A site built from helices poses a chemical problem: its hydrophobic side chains lie among charged and polar ones, and a binder must cover the former without leaving the latter stripped of water and unpaired. Our target is the flagellar protein FliJ, and our binder is a helical minibinder of 67 residues. All structures and binding outcomes here are computational predictions, and none comes from an assay.

Target sequence: MNEINPHEAVDFIFKHAQTFAIAKAKRVYLEEFRKSKKAILMQHSQESAVNAQERDAYSHPEYLQLLEGLRSAVEIEERLRWELISAQARIDVWRTQQANMRQEHRATKEILRMLADRDTRQ

Starting binder: MTYIEKLIEGGEKAKNAKTNEEKIAIRQEQIRVAREALRRGEVFPEAIDAAERAVDILEAIIEDLSQ

Folding the sequences together gives this model.
């Protein structure tokens, strides 16, 4: 059987939309926090030149650790995004299949009606 | 209880429903909840399209159950 179950798909979307929202919020937070962390690390640099302060911040272990967290957060968000897109795509296929079956059913009924009418004319 | 938690609860109720009439009532309530959340701005911007599509799907499910 290749039929899609729209009941399961819509409930999957509801169940995982909150998880996706949490993952999105985590990624957005880390992107903004990265900017704040860079500024803090620049303030703690012993260099007087801004370019040297930036080099100190970008190479700092705390900055590198935050980048790894951000990489992980992006990976999780993208996986959930594509899972939700897949669920929606399966439902879209189901809707097309239902529309096609209704059109075929109407066409079949019309053919049977015409054949029945022809039989009664003699 | 948040709109998402109500929608998830509706899905669990629908699994346990015995008749199409019960399933339809549950899906109608989910539509009401989702539309209210959309109207009140409780849906994250990135999820608005998904929520609107979910309402359309719930309507199609109700139509299917009614036949």
């Amino acid at each position: 059987m290749n039929e899609i179950n729209p009941h399961e798909a819509v409930d999957f979307i509801f169940k995982h939309a909150q998880t996706f929202a949490i993952a999105k919020a985590k990624r957005v937070y880390l992107e903004e926090f990265r900017k704040s962390k860079k500024a803090i690390l620049m303030q703690h640099s012993q260099e007087s030149a801004v370019n040297a302060q930036e080099r100190d911040a970008y190479s700092h272990p705390e900055y590198l650790q935050l980048l790894e967290g951000l990489r992980s957060a992006v990976e999780i968000e993208e996986r959930l995004r594509w899972e939700l897109i897949s669920a929606q795509a399966r439902i879209d296929v189901w809707r097309t299949q239902q529309a096609n079956m209704r059109q075929e059913h109407r066409a079949t009924k019309e053919i049977l009606r015409m054949l029945a009418d022809r039989d009664t004319r003699q | 209880m948040t709109y998402i938690e109500k929608l998830i609860e509706g899905g669990e109720k629908a699994k346990n429903a015995k008749t199409n009439e019960e399933k339809i009532a549950i899906r109608q309530e989910q539509i009401r909840v989702a539309r209210e959340a959309l109207r009140r701005g409780e849906v994250f911007p990135e999820a608005i399209d998904a929520a609107e599509r979910a309402v359309d799907i719930l309507e199609a499910i109700i139509e299917d159950l009614s036949q």

At the outset, binder helix 1 lies against target F14, K15 and Q18, while R27 on helix 2 pairs with target D11. Binder F44, in a loop, touches target A21, and helix 3 runs from target K24 to H7 and W94. Each mutant is made from the current lead, the best design so far, and compared with it.

Honestly, the A50F mutant looks like an improvement in predicted binding. The alanine on helix 3 only grazes target Q88, whereas phenylalanine rests against target A17, F20, L84 and Q88. Binder E46 and A47 also gain contacts with target A21 and A17, respectively. The ring probably fills a largely nonpolar hollow, and this mutant becomes the current lead.

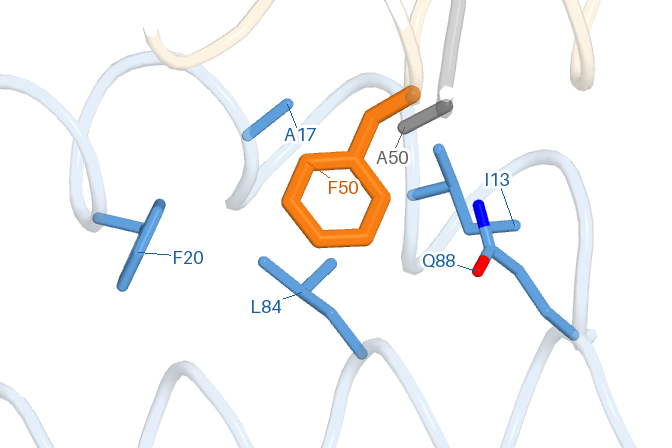
A50F, with the old side chain in gray, the new one in orange, and target A17, F20, L84 and Q88 in blue. Throughout, dashed lines are the polar contacts of just the one model drawn; the text follows the consensus of the predictions, so the two can differ.

Variant E46A behaves in the model as an improved binder. The glutamate on helix 3 lies against target A21 and K24, and alanine keeps only A21. With no salt bridge to that lysine, the carboxylate may cost more to desolvate than it repays. E46A is carried forward.

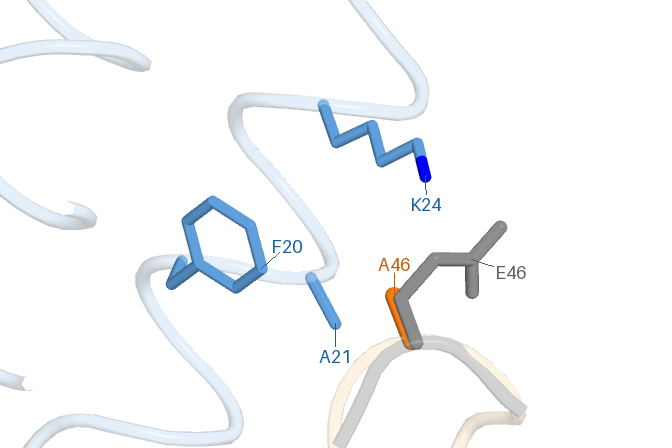
E46A beside target F20, A21 and K24.

Bearing the A54L replacement, the binder is predicted to bind far less strongly. Either side chain on helix 3 touches target F14, but with leucine, binder F44 loses target Q18, A21 and I22. Although binder F50 gains target I13, the added bulk seems to shift the loop away. A54 stays.

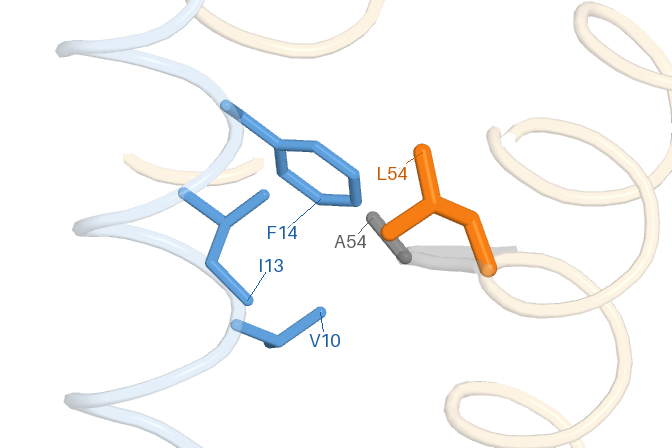
A54L beside target V10, I13 and F14.

The I4H mutant looks like a step forward in computed binding. Isoleucine on helix 1 simply leans on target Q18. Histidine keeps that contact and adds hydrogen bonds to Q18 and to the backbone of target F14 and K15, which suggests that a polar ring better suits this spot. I4H joins the current lead.

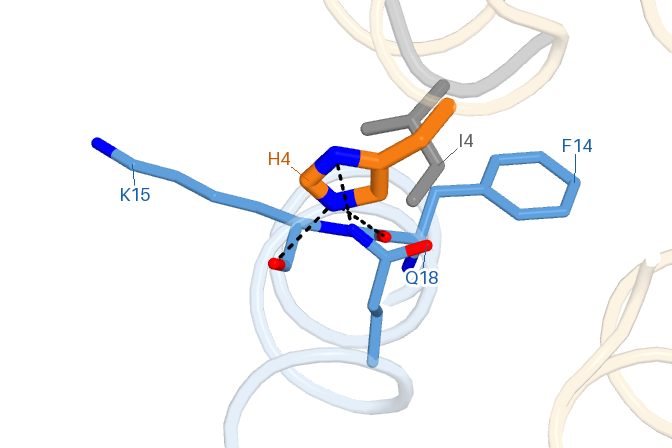
I4H beside target F14, K15 and Q18.

Variant I61F is modelled as a compromised binder. Isoleucine on helix 3 covers target P6, H7 and V10, and phenylalanine adds W94. However, binder L65 loses target H7, and binder H4 loses its hydrogen bond to target Q18. The rigid ring may fit only by displacing other contacts, so I61 remains.

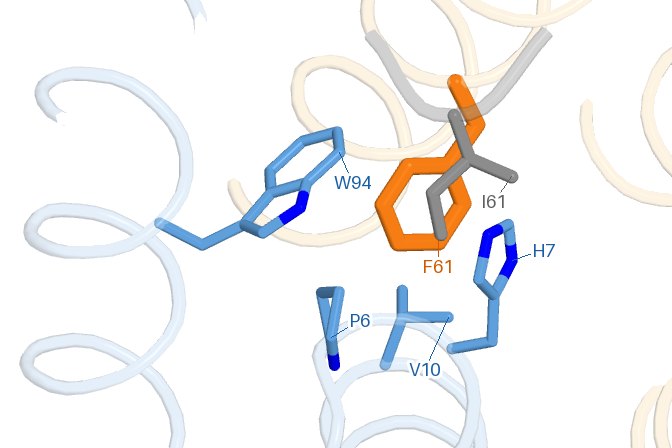
I61F among target P6, H7, V10 and W94.

With the E63Y replacement, the binder has about the same predicted affinity. The glutamate on helix 3 has no consistent partner, while tyrosine lies against target R102. An aromatic ring can pair well with arginine, but this contact may be too peripheral to matter. E63 is kept.

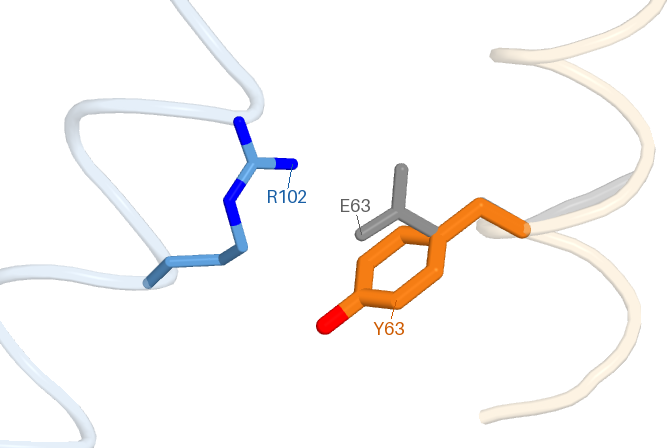
E63Y beside target R102.

Honestly, the R53H/I57S mutant looks like an improvement in the model. On helix 3, arginine only brushes target Q88, whereas histidine sits against Q88 and I91 and hydrogen-bonds to D92. Serine keeps the isoleucine's contact with target I91 but gives up V10, and binder I61 gains target W94. Shorter side chains may let the helix settle closer, though neither replacement can be credited alone. Both enter the current lead.

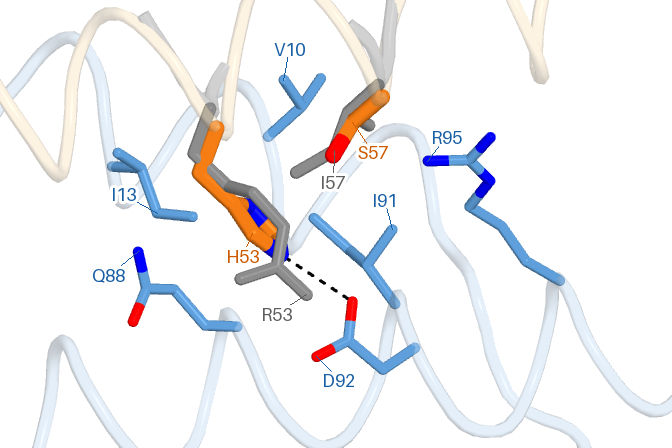
R53H/I57S near target V10, Q88, I91 and D92.

Variant H53F is predicted to behave much like the current lead. Phenylalanine gives up the hydrogen bond to target D92 but touches target I13, Q88, I91 and D92. Broader packing plausibly offsets the lost polar interaction, and H53 stays.

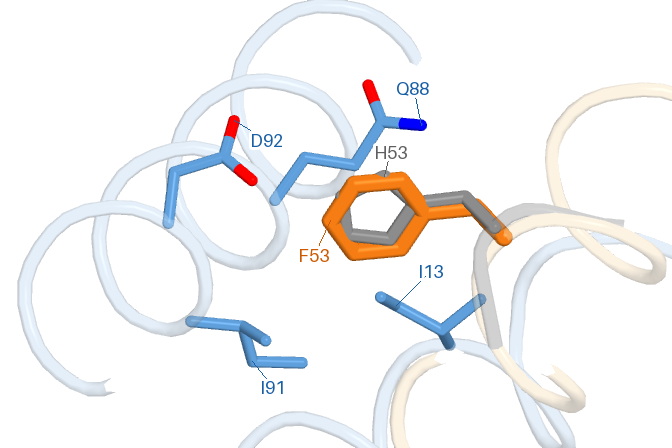
H53F beside target I13, Q88, I91 and D92.

Bearing I61V, the binder is expected to bind with essentially unchanged strength. The shorter valine retains target P6, H7 and W94 and loses V10, while binder A54 picks up target I13. This patch apparently tolerates a smaller aliphatic group. The current lead keeps I61.

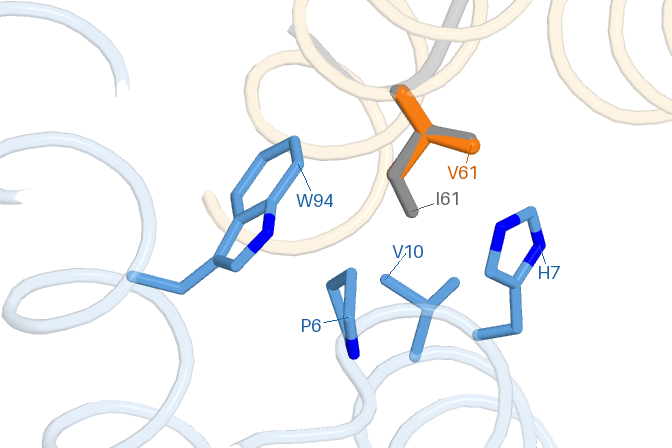
I61V among target P6, H7, V10 and W94.

The R27A mutant looks like a large step backward in predicted binding. The salt bridge from helix 2 to target D11 disappears, and the binder adopts a different pose in which the alanine merely skims target L115. That charge pair probably helps fix the register of the whole interface. R27 is retained.

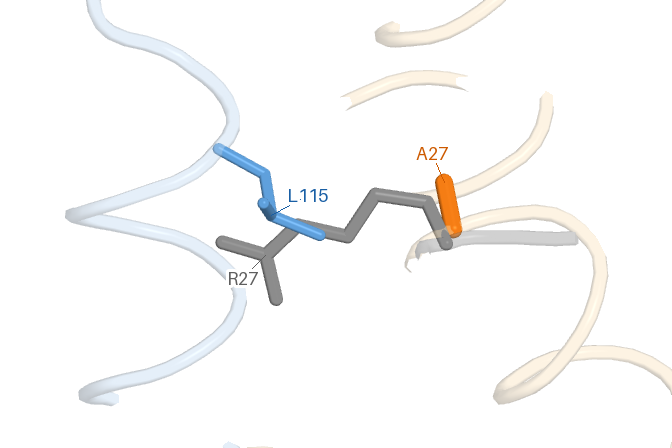
R27A near target L115, with the old binder laid onto the new pose.

Variant A47Y behaves in the calculation as a weaker binder. Alanine on helix 3 touches target A17, and tyrosine adds packing and a backbone hydrogen bond with target I13. Yet binder H4 loses its hydrogen bonds to the target backbone, and binder F44 trades target Q18 for K24. The large ring appears to unsettle neighbouring interactions, so A47 stays.

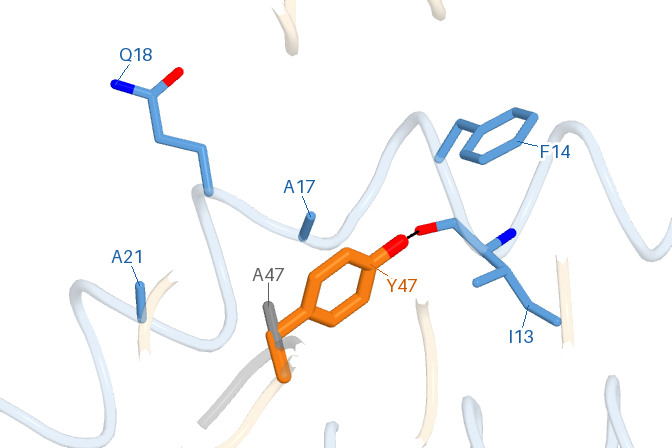
A47Y near target I13, F14, A17 and Q18.

Carrying F50R/L58F, the binder is predicted to bind far less strongly. Arginine keeps target L84 and hydrogen-bonds to Q88, but loses F20. Further along helix 3, phenylalanine covers target V10 and F14 as leucine does, while binder A60 loses target W94. Placing a charge in a nonpolar hollow is a likely cost, but crowding at position 58 could contribute. Neither replacement is kept.

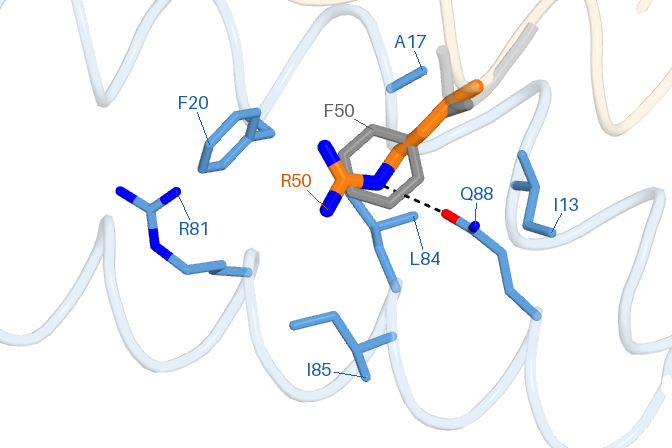
F50R near target A17, F20, L84 and Q88.

The A54L mutant, now made from a lead containing H4, H53 and S57, looks like a step backward in the model. Leucine reaches target I13 as well as the F14 that alanine touches, but binder H4 loses its hydrogen bond to the backbone of target K15. The penalty is smaller in this background, though bulk again seems to disturb contacts elsewhere. A54 remains.

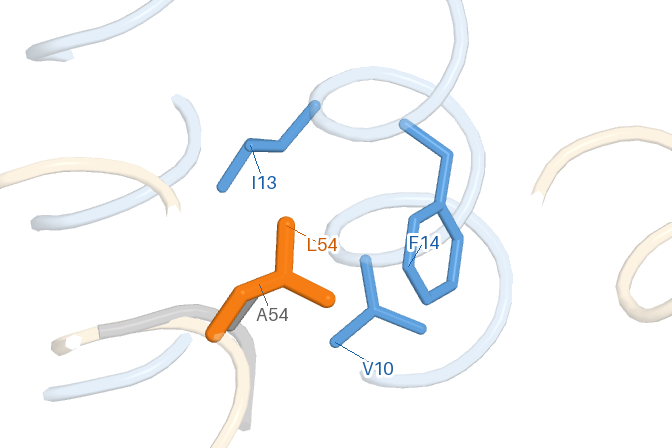
A54L beside target V10, I13 and F14.

Variant I61L is computed to be roughly equivalent to the current lead. Leucine meets the same target P6, H7, V10 and W94, and binder A54 gains target I13. The branching of this aliphatic side chain seems to matter little, and I61 is kept.

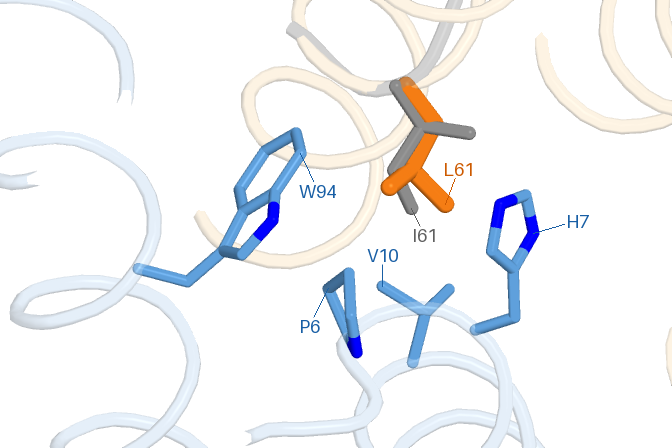
I61L among target P6, H7, V10 and W94.

Bearing A54M, the binder is expected to bind less strongly. Methionine extends beyond target F14 to V10, while binder H4 rests against target K15 but loses the hydrogen bond to its backbone. Even a flexible side chain appears too large here, so alanine stays.

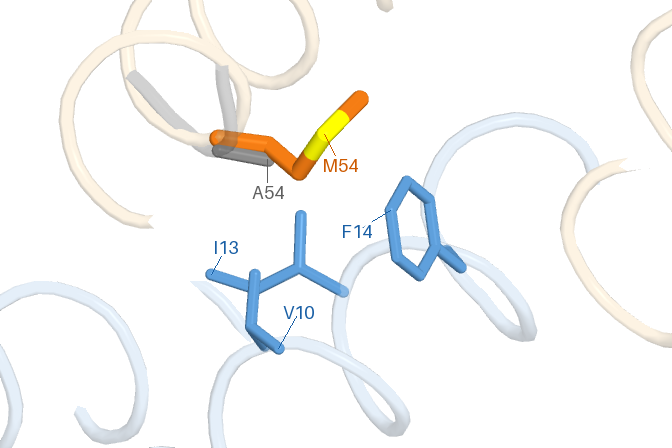
A54M beside target V10, I13 and F14.

Honestly, the Y3K mutant looks like a wash in the prediction. Tyrosine on helix 1 hardly reaches target Q18, and lysine finds no lasting partner. Binder H4 loses its hydrogen bonds to the target backbone, perhaps offset by new packing of H4 against target K15 and of binder A34 against target F14. Y3 is retained.

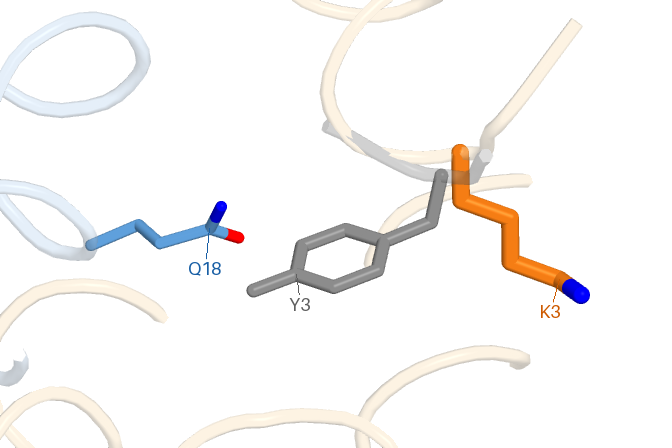
Y3K near target Q18.

Variant A47M/F50H is modelled as a compromised binder. Methionine reaches past target A17 to F20 and L84, while histidine keeps target L84 and Q88, hydrogen-bonds to the latter, and loses F20. Binder F44 and A46 lose target I22 and A21, respectively, and binder H4 loses its bond to the backbone of target K15. Bulk at 47, polarity at 50 or both could be responsible, and neither replacement is carried forward.

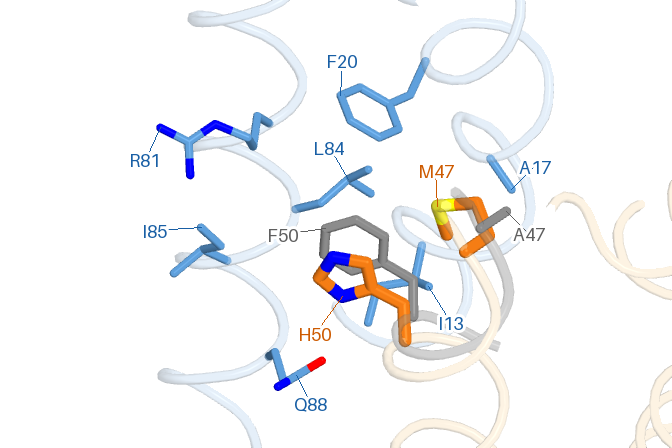
A47M/F50H near target A17, F20, L84 and Q88.

With E63W, the binder's predicted strength is about unchanged. In the current lead the glutamate already touches target R102, and tryptophan does the same. As with tyrosine, an aromatic ring seems to offer no net advantage, and E63 stays.

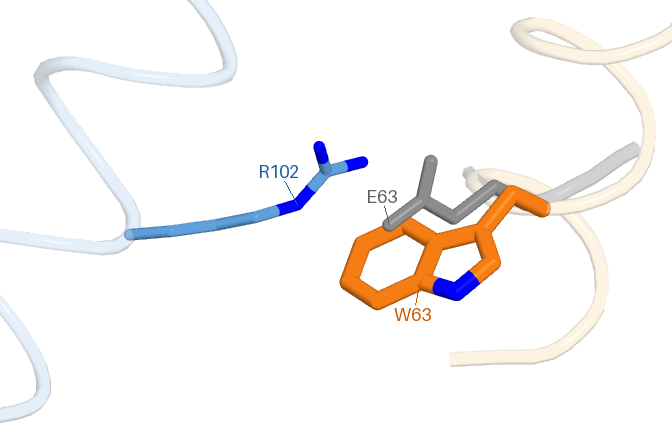
E63W beside target R102.

The I61M mutant looks like a wash in computed binding. Methionine preserves the isoleucine's contacts with target P6, H7, V10 and W94, presumably because its flexible nonpolar chain adapts to the same space. It is not adopted.

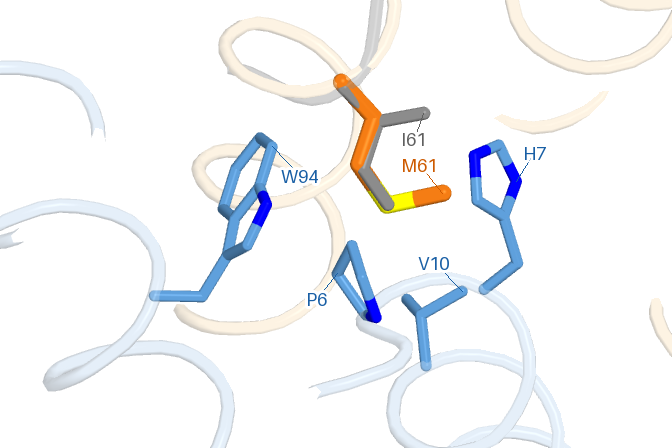
I61M among target P6, H7, V10 and W94.

The best design overall carries I4H/E46A/A50F/R53H/I57S. It is predicted to bind far better than the start, and its interface is modelled with confidence.

Final binder: MTYHEKLIEGGEKAKNAKTNEEKIAIRQEQIRVAREALRRGEVFPAAIDFAEHAVDSLEAIIEDLSQ

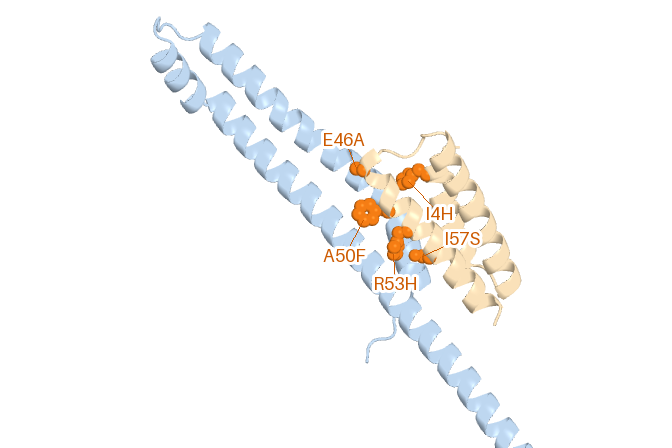
The whole final complex, with the target in pale blue, the binder in pale orange and the side chains that differ from the start as orange spheres.

Against FliJ, the predictions favor hydrophobic packing held in place by polar contacts. Binder R27 supplies the salt bridge to target D11, and histidine at binder position 4 offers hydrogen bonds around target F14, K15 and Q18. Binder position 50 favors phenylalanine against target F20, L84 and Q88. Histidine or phenylalanine at binder position 53, tested alongside serine at 57, suits the surface around target I91 and D92. At binder position 61, isoleucine, valine, leucine and methionine serve about equally against target P6, H7 and W94.

The predictions also favor keeping binder positions 46, 47 and 54 as alanine, while the replacements tried at 3 and 63 make little difference. They argue against removing R27, enlarging A54, or placing tyrosine at 47 or phenylalanine at 61. Polar residues at 50 also look unfavorable, though that evidence comes only from double mutants. On this target, a larger side chain often gains a local contact at the expense of others, so each replacement has to be judged across the whole interface.